User: How does this minibinder sit on its target, the vertebrate Golgi-resident adenosine 3',5'-bisphosphate 3'-phosphatase?

Target: MVCVAVNGKPVLGVIHKPFSEYTAWAMVDGGSNVRARTSYNQRTPSIVVSRSHSGMVKQVALQTFGNQTTIIPAGGAGYKVLALLDVPDKSQEKADLYIHVTYIKKWDICAGNAILKALGGHMTTLNGEEISYTGSDGIEGGLLASIRMNHQALMLPHGHLSLENAIAPNDMTGPNSLPLDILCQTETGIF

Starting binder: RRVRYERVEYPDGTIELTFRFVSGGRSRVIIIITIHRDPNGRLIISLREFDDDDDNITYPEKRF

The two are predicted to dock like this:
Amino acid sequence: MVCVAVNGKPVLGVIHKPFSEYTAWAMVDGGSNVRARTSYNQRTPSIVVSRSHSGMVKQVALQTFGNQTTIIPAGGAGYKVLALLDVPDKSQEKADLYIHVTYIKKWDICAGNAILKALGGHMTTLNGEEISYTGSDGIEGGLLASIRMNHQALMLPHGHLSLENAIAPNDMTGPNSLPLDILCQTETGIF
Amino acid sequence: RRVRYERVEYPDGTIELTFRFVSGGRSRVIIIITIHRDPNGRLIISLREFDDDDDNITYPEKRF
């Protein structure tokens, strides 16, 4: 994965699937080879999550959206963003939301954040805070990613999606943490 | 079956990122990203995308 951020804000993302010839890219106000899907399930969204910590997200998601919502365990932060999009890989799992509930490195999420932002989507902490790609190398407040959804209605202040206190630490070195080719540097560089 | 990237920095400060698909000892360029600064210090980013037939699409530069 590659990300370019300017003043801590992601502007260009590139995500390659390791077993596919497909490479997704998008640049804020600068084009893309990937797009949002035409439909998303707003009421009972399918939710892509890490394999390591899916159980606690599942419990909160069922309480929030009811028992018809689906939890999809998957690896790779970039691939979970691609699950929200219309990609020309028929084997790509499709989801309506991406939720991550433990610590995550900024270099795992920057490219996906750039792609979503370029397409009019969102990636924030669970509290709805924008992610800055300056300072520390990770975030503690979890992750909520969406496109063509009511992102603000999903954030913590609405009382029913409170995932920050239900989280075990994520082991970024586990088998579900796939290494991607990562080069990112902010306006102060490429990241 | 992996995408490889290369980073080249030129003496004028321009950065070029080249993304290659490498399979079975063959490679082809997929994407070239060029990053440089204008006289006002803003980043200028451009992208070229290549298809299987050596055709390319050059996207307009974006200033940040």
């Amino acid at each position: 994965m590659v990300c370019v951020a300017v003043n801590g804000k992601p502007v260009l993302g590139v995500i390659h699937k390791p077993f596919s010839e497909y490479t997704a890219w998008a640049m804020v106000d600068g084009g893309s080879n990937v797009r949002a899907r035409t439909s998303y399930n707003q009421r009972t969204p399918s939710i892509v999550v890490s394999r390591s910590h899916s159980g606690m997200v599942k419990q909160v998601a069922l309480q929030t959206f009811g028992n018809q919502t689906t939890i999809i365990p998957a690896g790779g932060a970039g691939y979970k963003v691609l699950a929200l999009l219309d990609v020309p890989d028929k084997s790509q799992e499709k989801a309506d939301l991406y939720i991550h509930v433990t610590y995550i490195k900024k270099w795992d999420i920057c490219a996906g954040n750039a792609i979503l932002k370029a397409l009019g989507g969102h990636m924030t902490t669970l509290n709805g805070e924008e992610i800055s790609y300056t300072g520390s190398d990770g975030i503690e407040g979890g992750l909520l990613a969406s496109i063509r959804m009511n992102h603000q209605a999903l954030m913590l202040p609405h009382g029913h999606l409170s995932l920050e206190n239900a989280i075990a630490p994520n082991d970024m070195t586990g088998p579900n943490s796939l290494p991607l080719d990562i080069l990112c540097q902010t306006e102060t560089g490429i990241f | 079956r992996r995408v490889r990237y290369e980073r080249v920095e030129y003496p004028d400060g321009t950065i070029e990122l080249t993304f290659r698909f490498v399979s079975g000892g063959r490679s082809r360029v997929i994407i070239i990203i060029t990053i440089h600064r204008d006289p006002n210090g803003r980043l200028i980013i451009s992208l070229r995308e290549f298809d299987d037939d050596d055709d390319n699409i050059t996207y307009p530069e974006k200033r940040f």

Reply: The binder lays its strands against a largely hydrophobic target sheet. Its Ile31, Leu47, Glu49 and Tyr59 gather around target Trp25, its Phe19 rests on target Val2 and Val14, and its Phe64 covers target Val6, Val11 and Met27. All structures and outcomes here are computed, not measured.

User: With that design as the incumbent, how does a candidate with p.Leu47Phe and p.Phe64Leu fare?

Reply: It is predicted to bind far more weakly. The changes alter side chains touching target Trp25 and the Val6 patch, but no reliable pose emerges, and neither can be blamed alone.

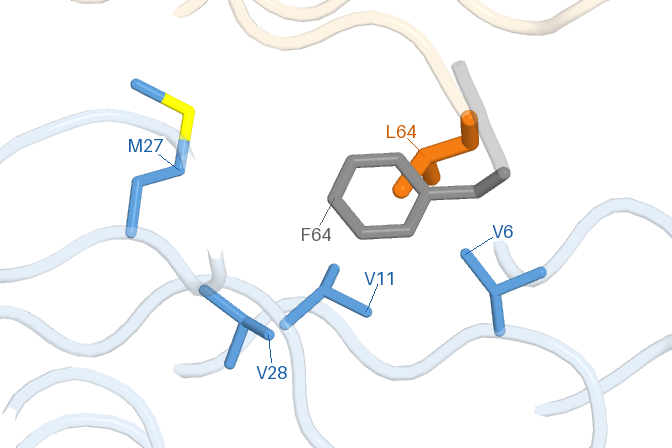
The p.Phe64Leu change near target Val6, Val11 and Met27, with the old side chain gray, the new one orange and target residues blue. Each close-up shows one of several predicted models, with close polar atoms joined by dashes; some don't hold up in repeat predictions, and the text doesn't count them.

User: What about p.Arg2Ser?

Reply: The modelled interaction gets weaker. Binder Arg2 has no stable target contact and the new pose is uncertain, so contacts don't explain this.

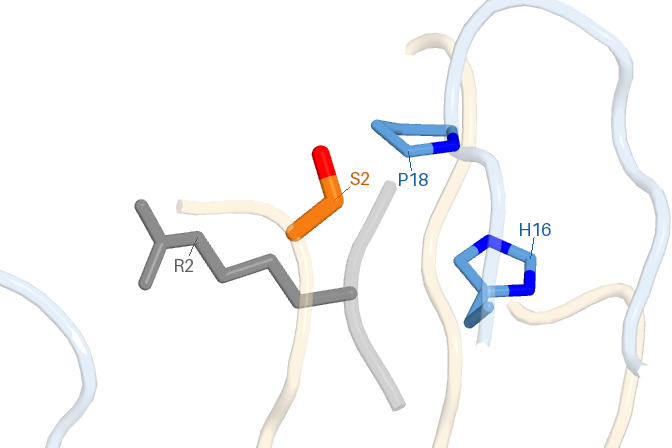
The p.Arg2Ser change near target His16 and Pro18.

User: And p.Leu47Gln with p.Phe64Asp?

Reply: Predicted binding is much weaker, with no dependable pose. Placing polar groups against target Trp25 and the Val6 patch plausibly costs hydrophobic packing, though the two effects aren't separated.

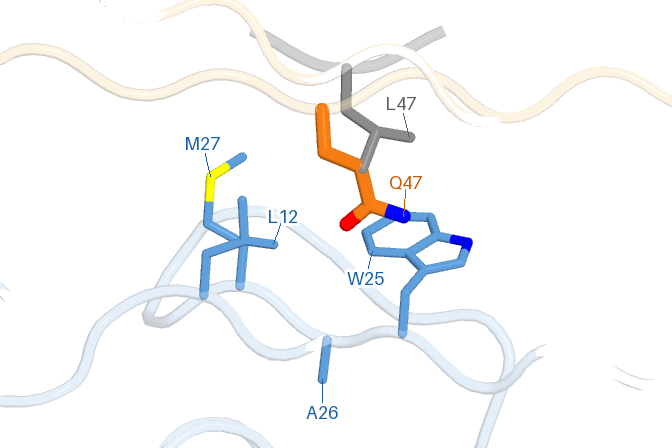
The p.Leu47Gln change laid onto the earlier pose, near target Leu12, Trp25 and Met27.

User: What does p.Leu47Tyr do alone?

Reply: This candidate is predicted to bind more weakly. Its placement is uncertain, but a rigid, hydroxyl-bearing ring may fit against target Trp25 less well than leucine does.

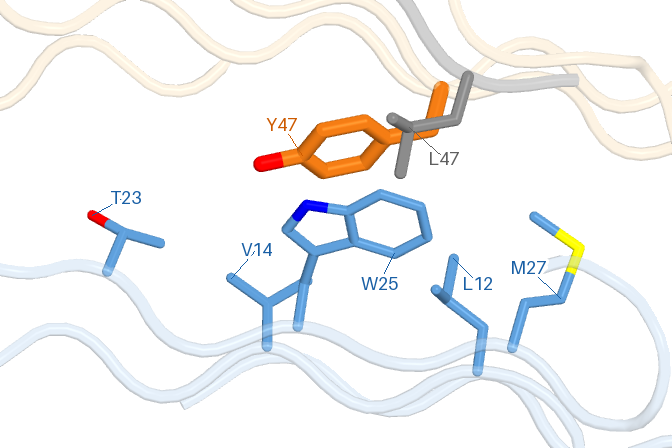
The p.Leu47Tyr change near target Leu12, Val14 and Trp25.

User: How about p.Tyr5Phe with p.Lys62Asp?

Reply: The modelled interaction gets far weaker, leaving no trustworthy pose. In the incumbent, Tyr5 touches target Leu183, and Lys62 hydrogen-bonds to the backbone of target Asp29. Aspartate might repel that acidic residue, but the lost tyrosine hydroxyl could also matter.

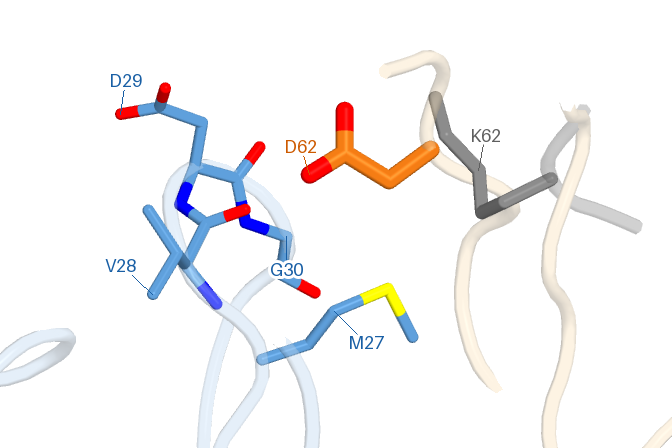
The p.Lys62Asp change near target Asp29 and Gly30.

User: What follows from p.Arg4Met with p.Leu47Phe?

Reply: Weaker binding is predicted, and the pose is unresolved. Binder Arg4 has no lasting target contact, which makes the ring beside target Trp25 a suspect, though an unproven one.

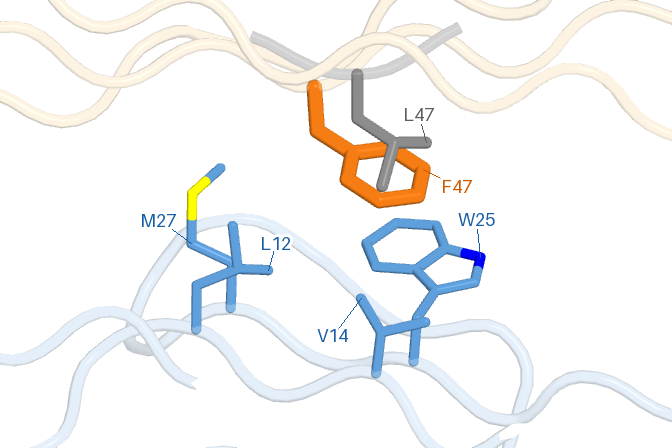
The p.Leu47Phe change near target Leu12 and Trp25.

User: And p.Arg37Lys with p.Leu47Tyr?

Reply: The modelled interaction weakens, without a reliable pose. Binder Arg37 holds no target residue steadily, and the result resembles that of the tyrosine alone.

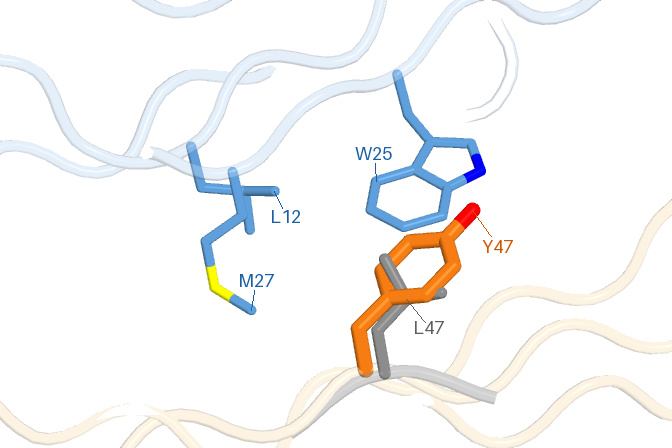
The p.Leu47Tyr change beside target Leu12, Trp25 and Met27.

User: What about p.Arg4Gln with p.Tyr5Ile?

Reply: Predicted binding is about the same, so the incumbent stays. Binder position 4 still has no regular partner, while Ile5 meets target Val2 instead of Leu183, apparently trading one hydrophobic contact for another.

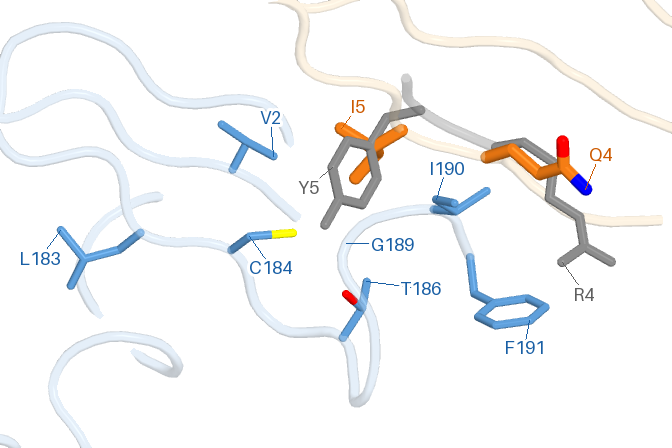
The p.Tyr5Ile and p.Arg4Gln changes, with target Val2 and Leu183.

User: How does p.Phe19Ser fare?

Reply: It is predicted to bind far more tightly and becomes the incumbent. Binder position 19, on the second strand, gives up packing on target Val2 and Val14 and hydrogen-bonds to target His16. The pose shifts: binder Arg1 gains a salt bridge with target Glu21, and binder Tyr5 a hydrogen bond to the backbone of target Met1. The smaller, polar side chain may let the whole sheet settle better.

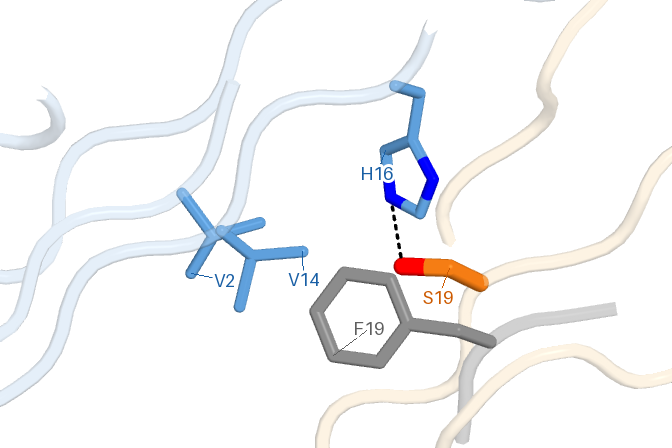
The p.Phe19Ser change near target Val2, Val14 and His16.

User: On that background, what do p.Arg7Ala and p.Leu47Tyr do?

Reply: The modelled interaction gets weaker. Binder Ala7 loses arginine's contact with target Leu183. Tyr47 touches target Leu12 as well as Trp25, but binder Glu49 loses its hydrogen bond to target Asn33. The ring may disturb its neighbours, although the changes aren't separated here.

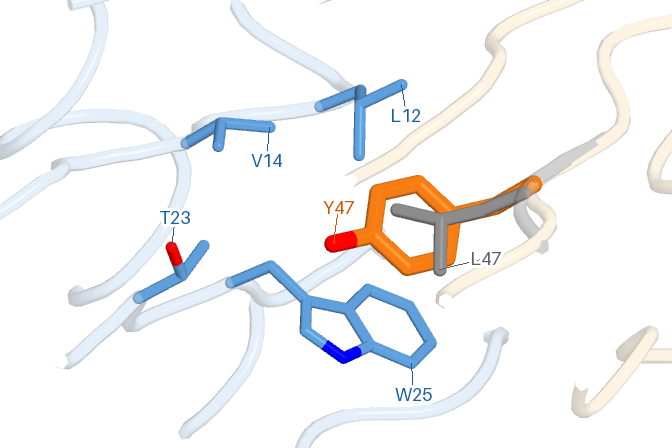
The p.Leu47Tyr change among target Leu12, Thr23 and Trp25.

User: What about p.Arg1Pro with p.Phe64Leu?

Reply: Tighter binding is predicted, and both changes enter the incumbent. Binder Pro1 exchanges arginine's salt bridge to target Glu21 and hydrogen bond to the target Phe19 backbone for packing on target Pro18 and Phe19. Binder Leu64 keeps target Val6 and Val11 but loses Met27. Proline's nonpolar ring may suit its new neighbours, but neither change earns sole credit.

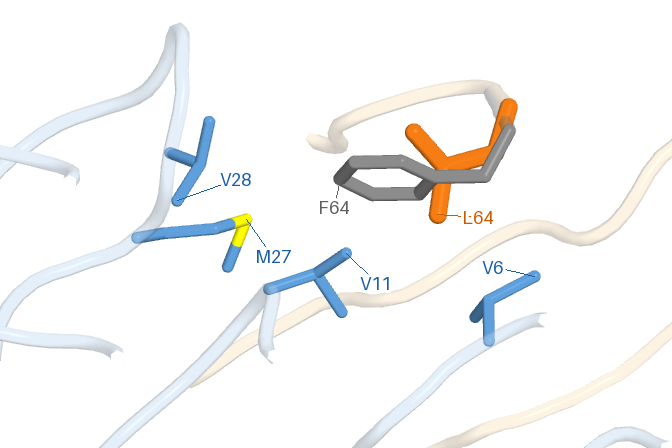
The p.Phe64Leu change near target Val6, Val11 and Met27.

User: And p.Phe21Leu?

Reply: The modelled interaction is essentially unchanged, and the incumbent stands. Leucine touches target Pro18 and Glu21 just as phenylalanine does, suggesting that a ring is unnecessary there.

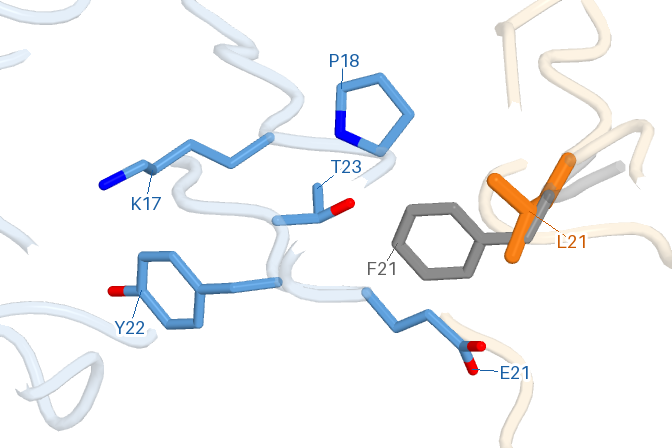
The p.Phe21Leu change near target Pro18 and Glu21.

User: What does p.Arg7Gln do?

Reply: It makes no real difference to predicted binding and isn't kept. Binder position 7 lets go of target Leu183, and binder Tyr5 of target Glu187, so both contacts look dispensable.

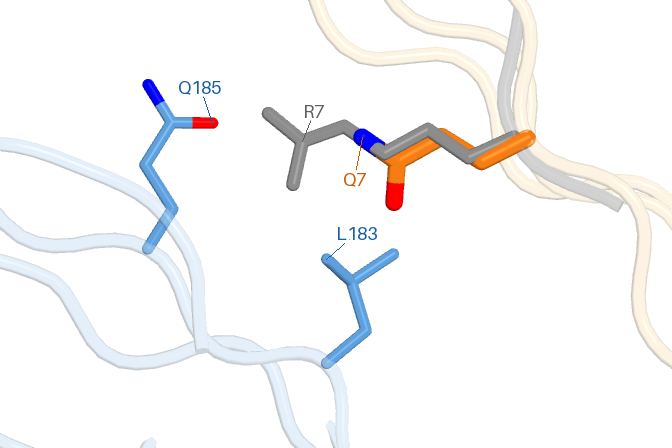
The p.Arg7Gln change near target Leu183 and Gln185.

User: How about p.Tyr5Ser with p.Ile45Leu?

Reply: This candidate is predicted to bind much more weakly. Binder Tyr5 hydrogen-bonds to the target Met1 backbone and lies against target Val2, His16, Gln185 and Glu187, whereas serine touches only target Phe191. Binder position 45 goes from grazing a hydrophobic patch to resting on target Met27. Losing tyrosine's bulk is the likelier cause, though it isn't isolated.

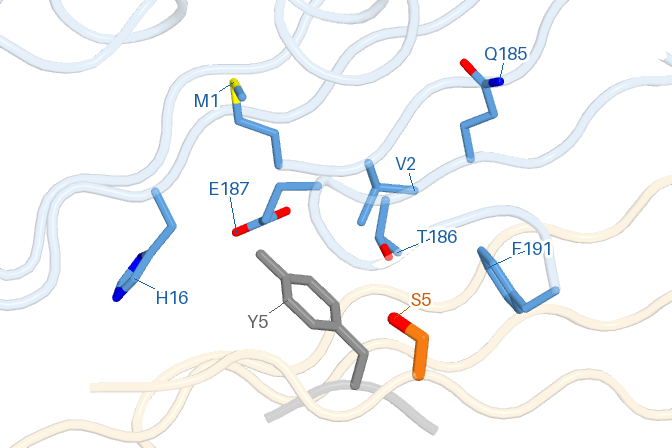
The p.Tyr5Ser change near target Met1, Val2, His16 and Phe191.

User: And p.Arg28Lys?

Reply: The modelled interaction holds about level, so the incumbent remains. Lysine doesn't maintain arginine's salt bridge to target Glu21, which suggests that the bridge adds little.

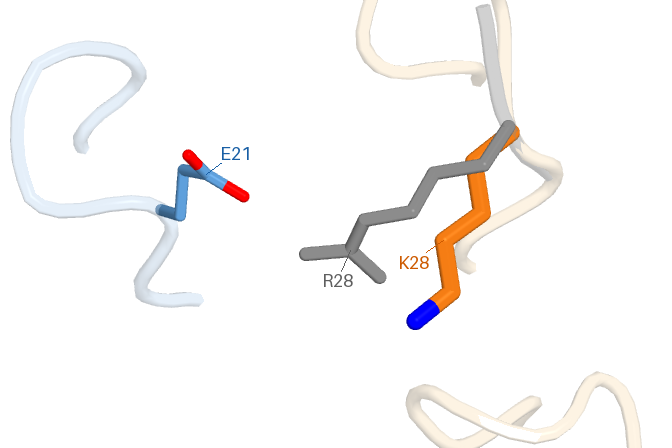
The p.Arg28Lys change near target Glu21.

User: What about p.Pro1Tyr with p.Arg7Val?

Reply: Predicted binding weakens. Binder Tyr1 keeps target Pro18 but loses target Phe19, and binder Val7 leaves target Leu183 and only brushes Phe191. Since glutamine at position 7 is tolerated, losing proline may matter more.

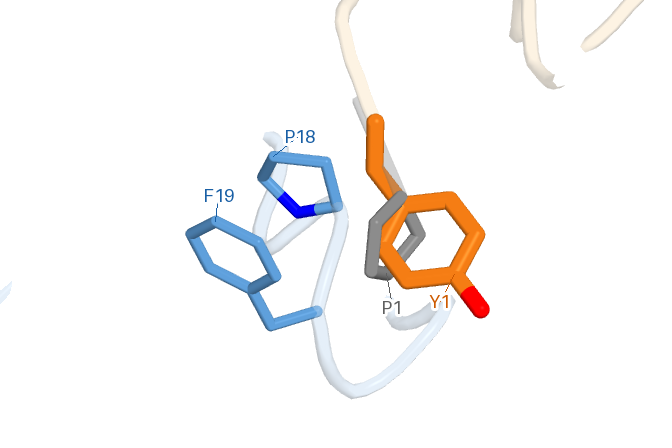
The p.Pro1Tyr change near target Pro18 and Phe19.

User: How do p.Thr58Ala and p.Pro60Ala fare together?

Reply: The modelled interaction gets stronger, making this the incumbent. Neither original residue, both on the fifth strand, touches the target consistently. Now Ala60 sits on target Trp25 and Met27, and Ala58 grazes Trp25. Elsewhere, binder Tyr5, Ile33 and Ile45 gain target Asp181, Val2 and Val4 respectively. Removing proline may let the strand lie closer, but the pair shares the credit.

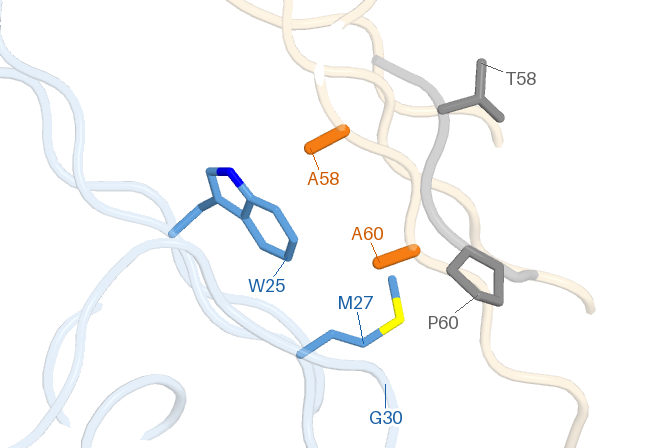
The p.Pro60Ala and p.Thr58Ala changes near target Trp25 and Met27, with the old binder laid onto the new pose.

User: And p.Ile15Thr with p.Leu64Met?

Reply: Predicted binding stays much as it is, and neither change is kept. Binder Thr15 loses isoleucine's faint contact with target Gln185 and Ile190, while Met64 reaches target Val11 as well as Val6. Both effects may be small, or they may cancel.

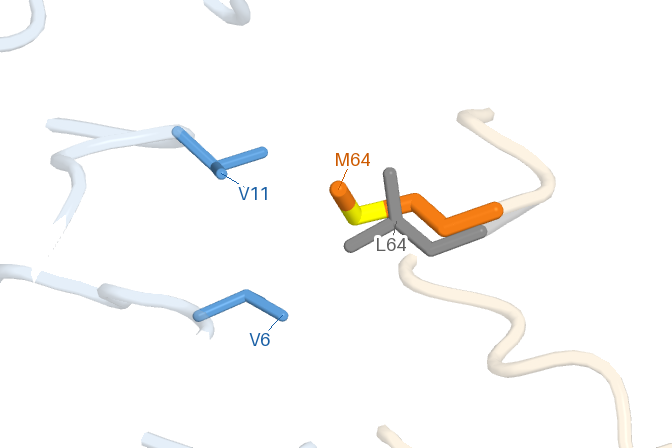
The p.Leu64Met change near target Val6 and Val11.

User: Which design is best overall, and what does this target want?

Reply: The incumbent carries p.Arg1Pro, p.Phe19Ser, p.Thr58Ala, p.Pro60Ala and p.Phe64Leu. It is predicted to bind far more tightly than the start, with a confidently modelled interface.

Its sequence is: PRVRYERVEYPDGTIELTSRFVSGGRSRVIIIITIHRDPNGRLIISLREFDDDDDNIAYAEKRL

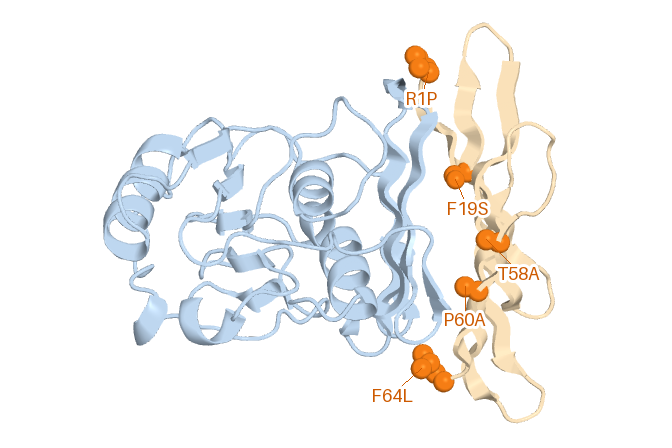
The whole final complex, with the target pale blue, the binder pale orange and side chains that differ from the start as orange spheres.

The predictions favor an aliphatic face, with binder Leu17, Ile33, Ile35, Leu43 and Ile45 covering target Val2, Val4, Val6 and Leu12. Against target His16 they favor a small hydrogen-bonding side chain at binder position 19, serine giving the clearest gain, and a bulky Tyr5 nearby. Around target Trp25 they favor binder Leu47, a hydrogen-bonding Glu49, and alanines at 58 and 60 taken together. At the edges, binder Pro1 suits target Pro18 and Phe19, Lys62 pairs with target Asp29, and leucine or methionine at 64 covers target Val6. Binder positions 21 and 28 tolerate conservative changes.

The predictions disfavor tyrosine at binder position 47 and serine at 2. Phenylalanine or glutamine at 47, aspartate at 62 or 64, serine at 5 and tyrosine at 1 also look best avoided, though that evidence comes only from paired changes.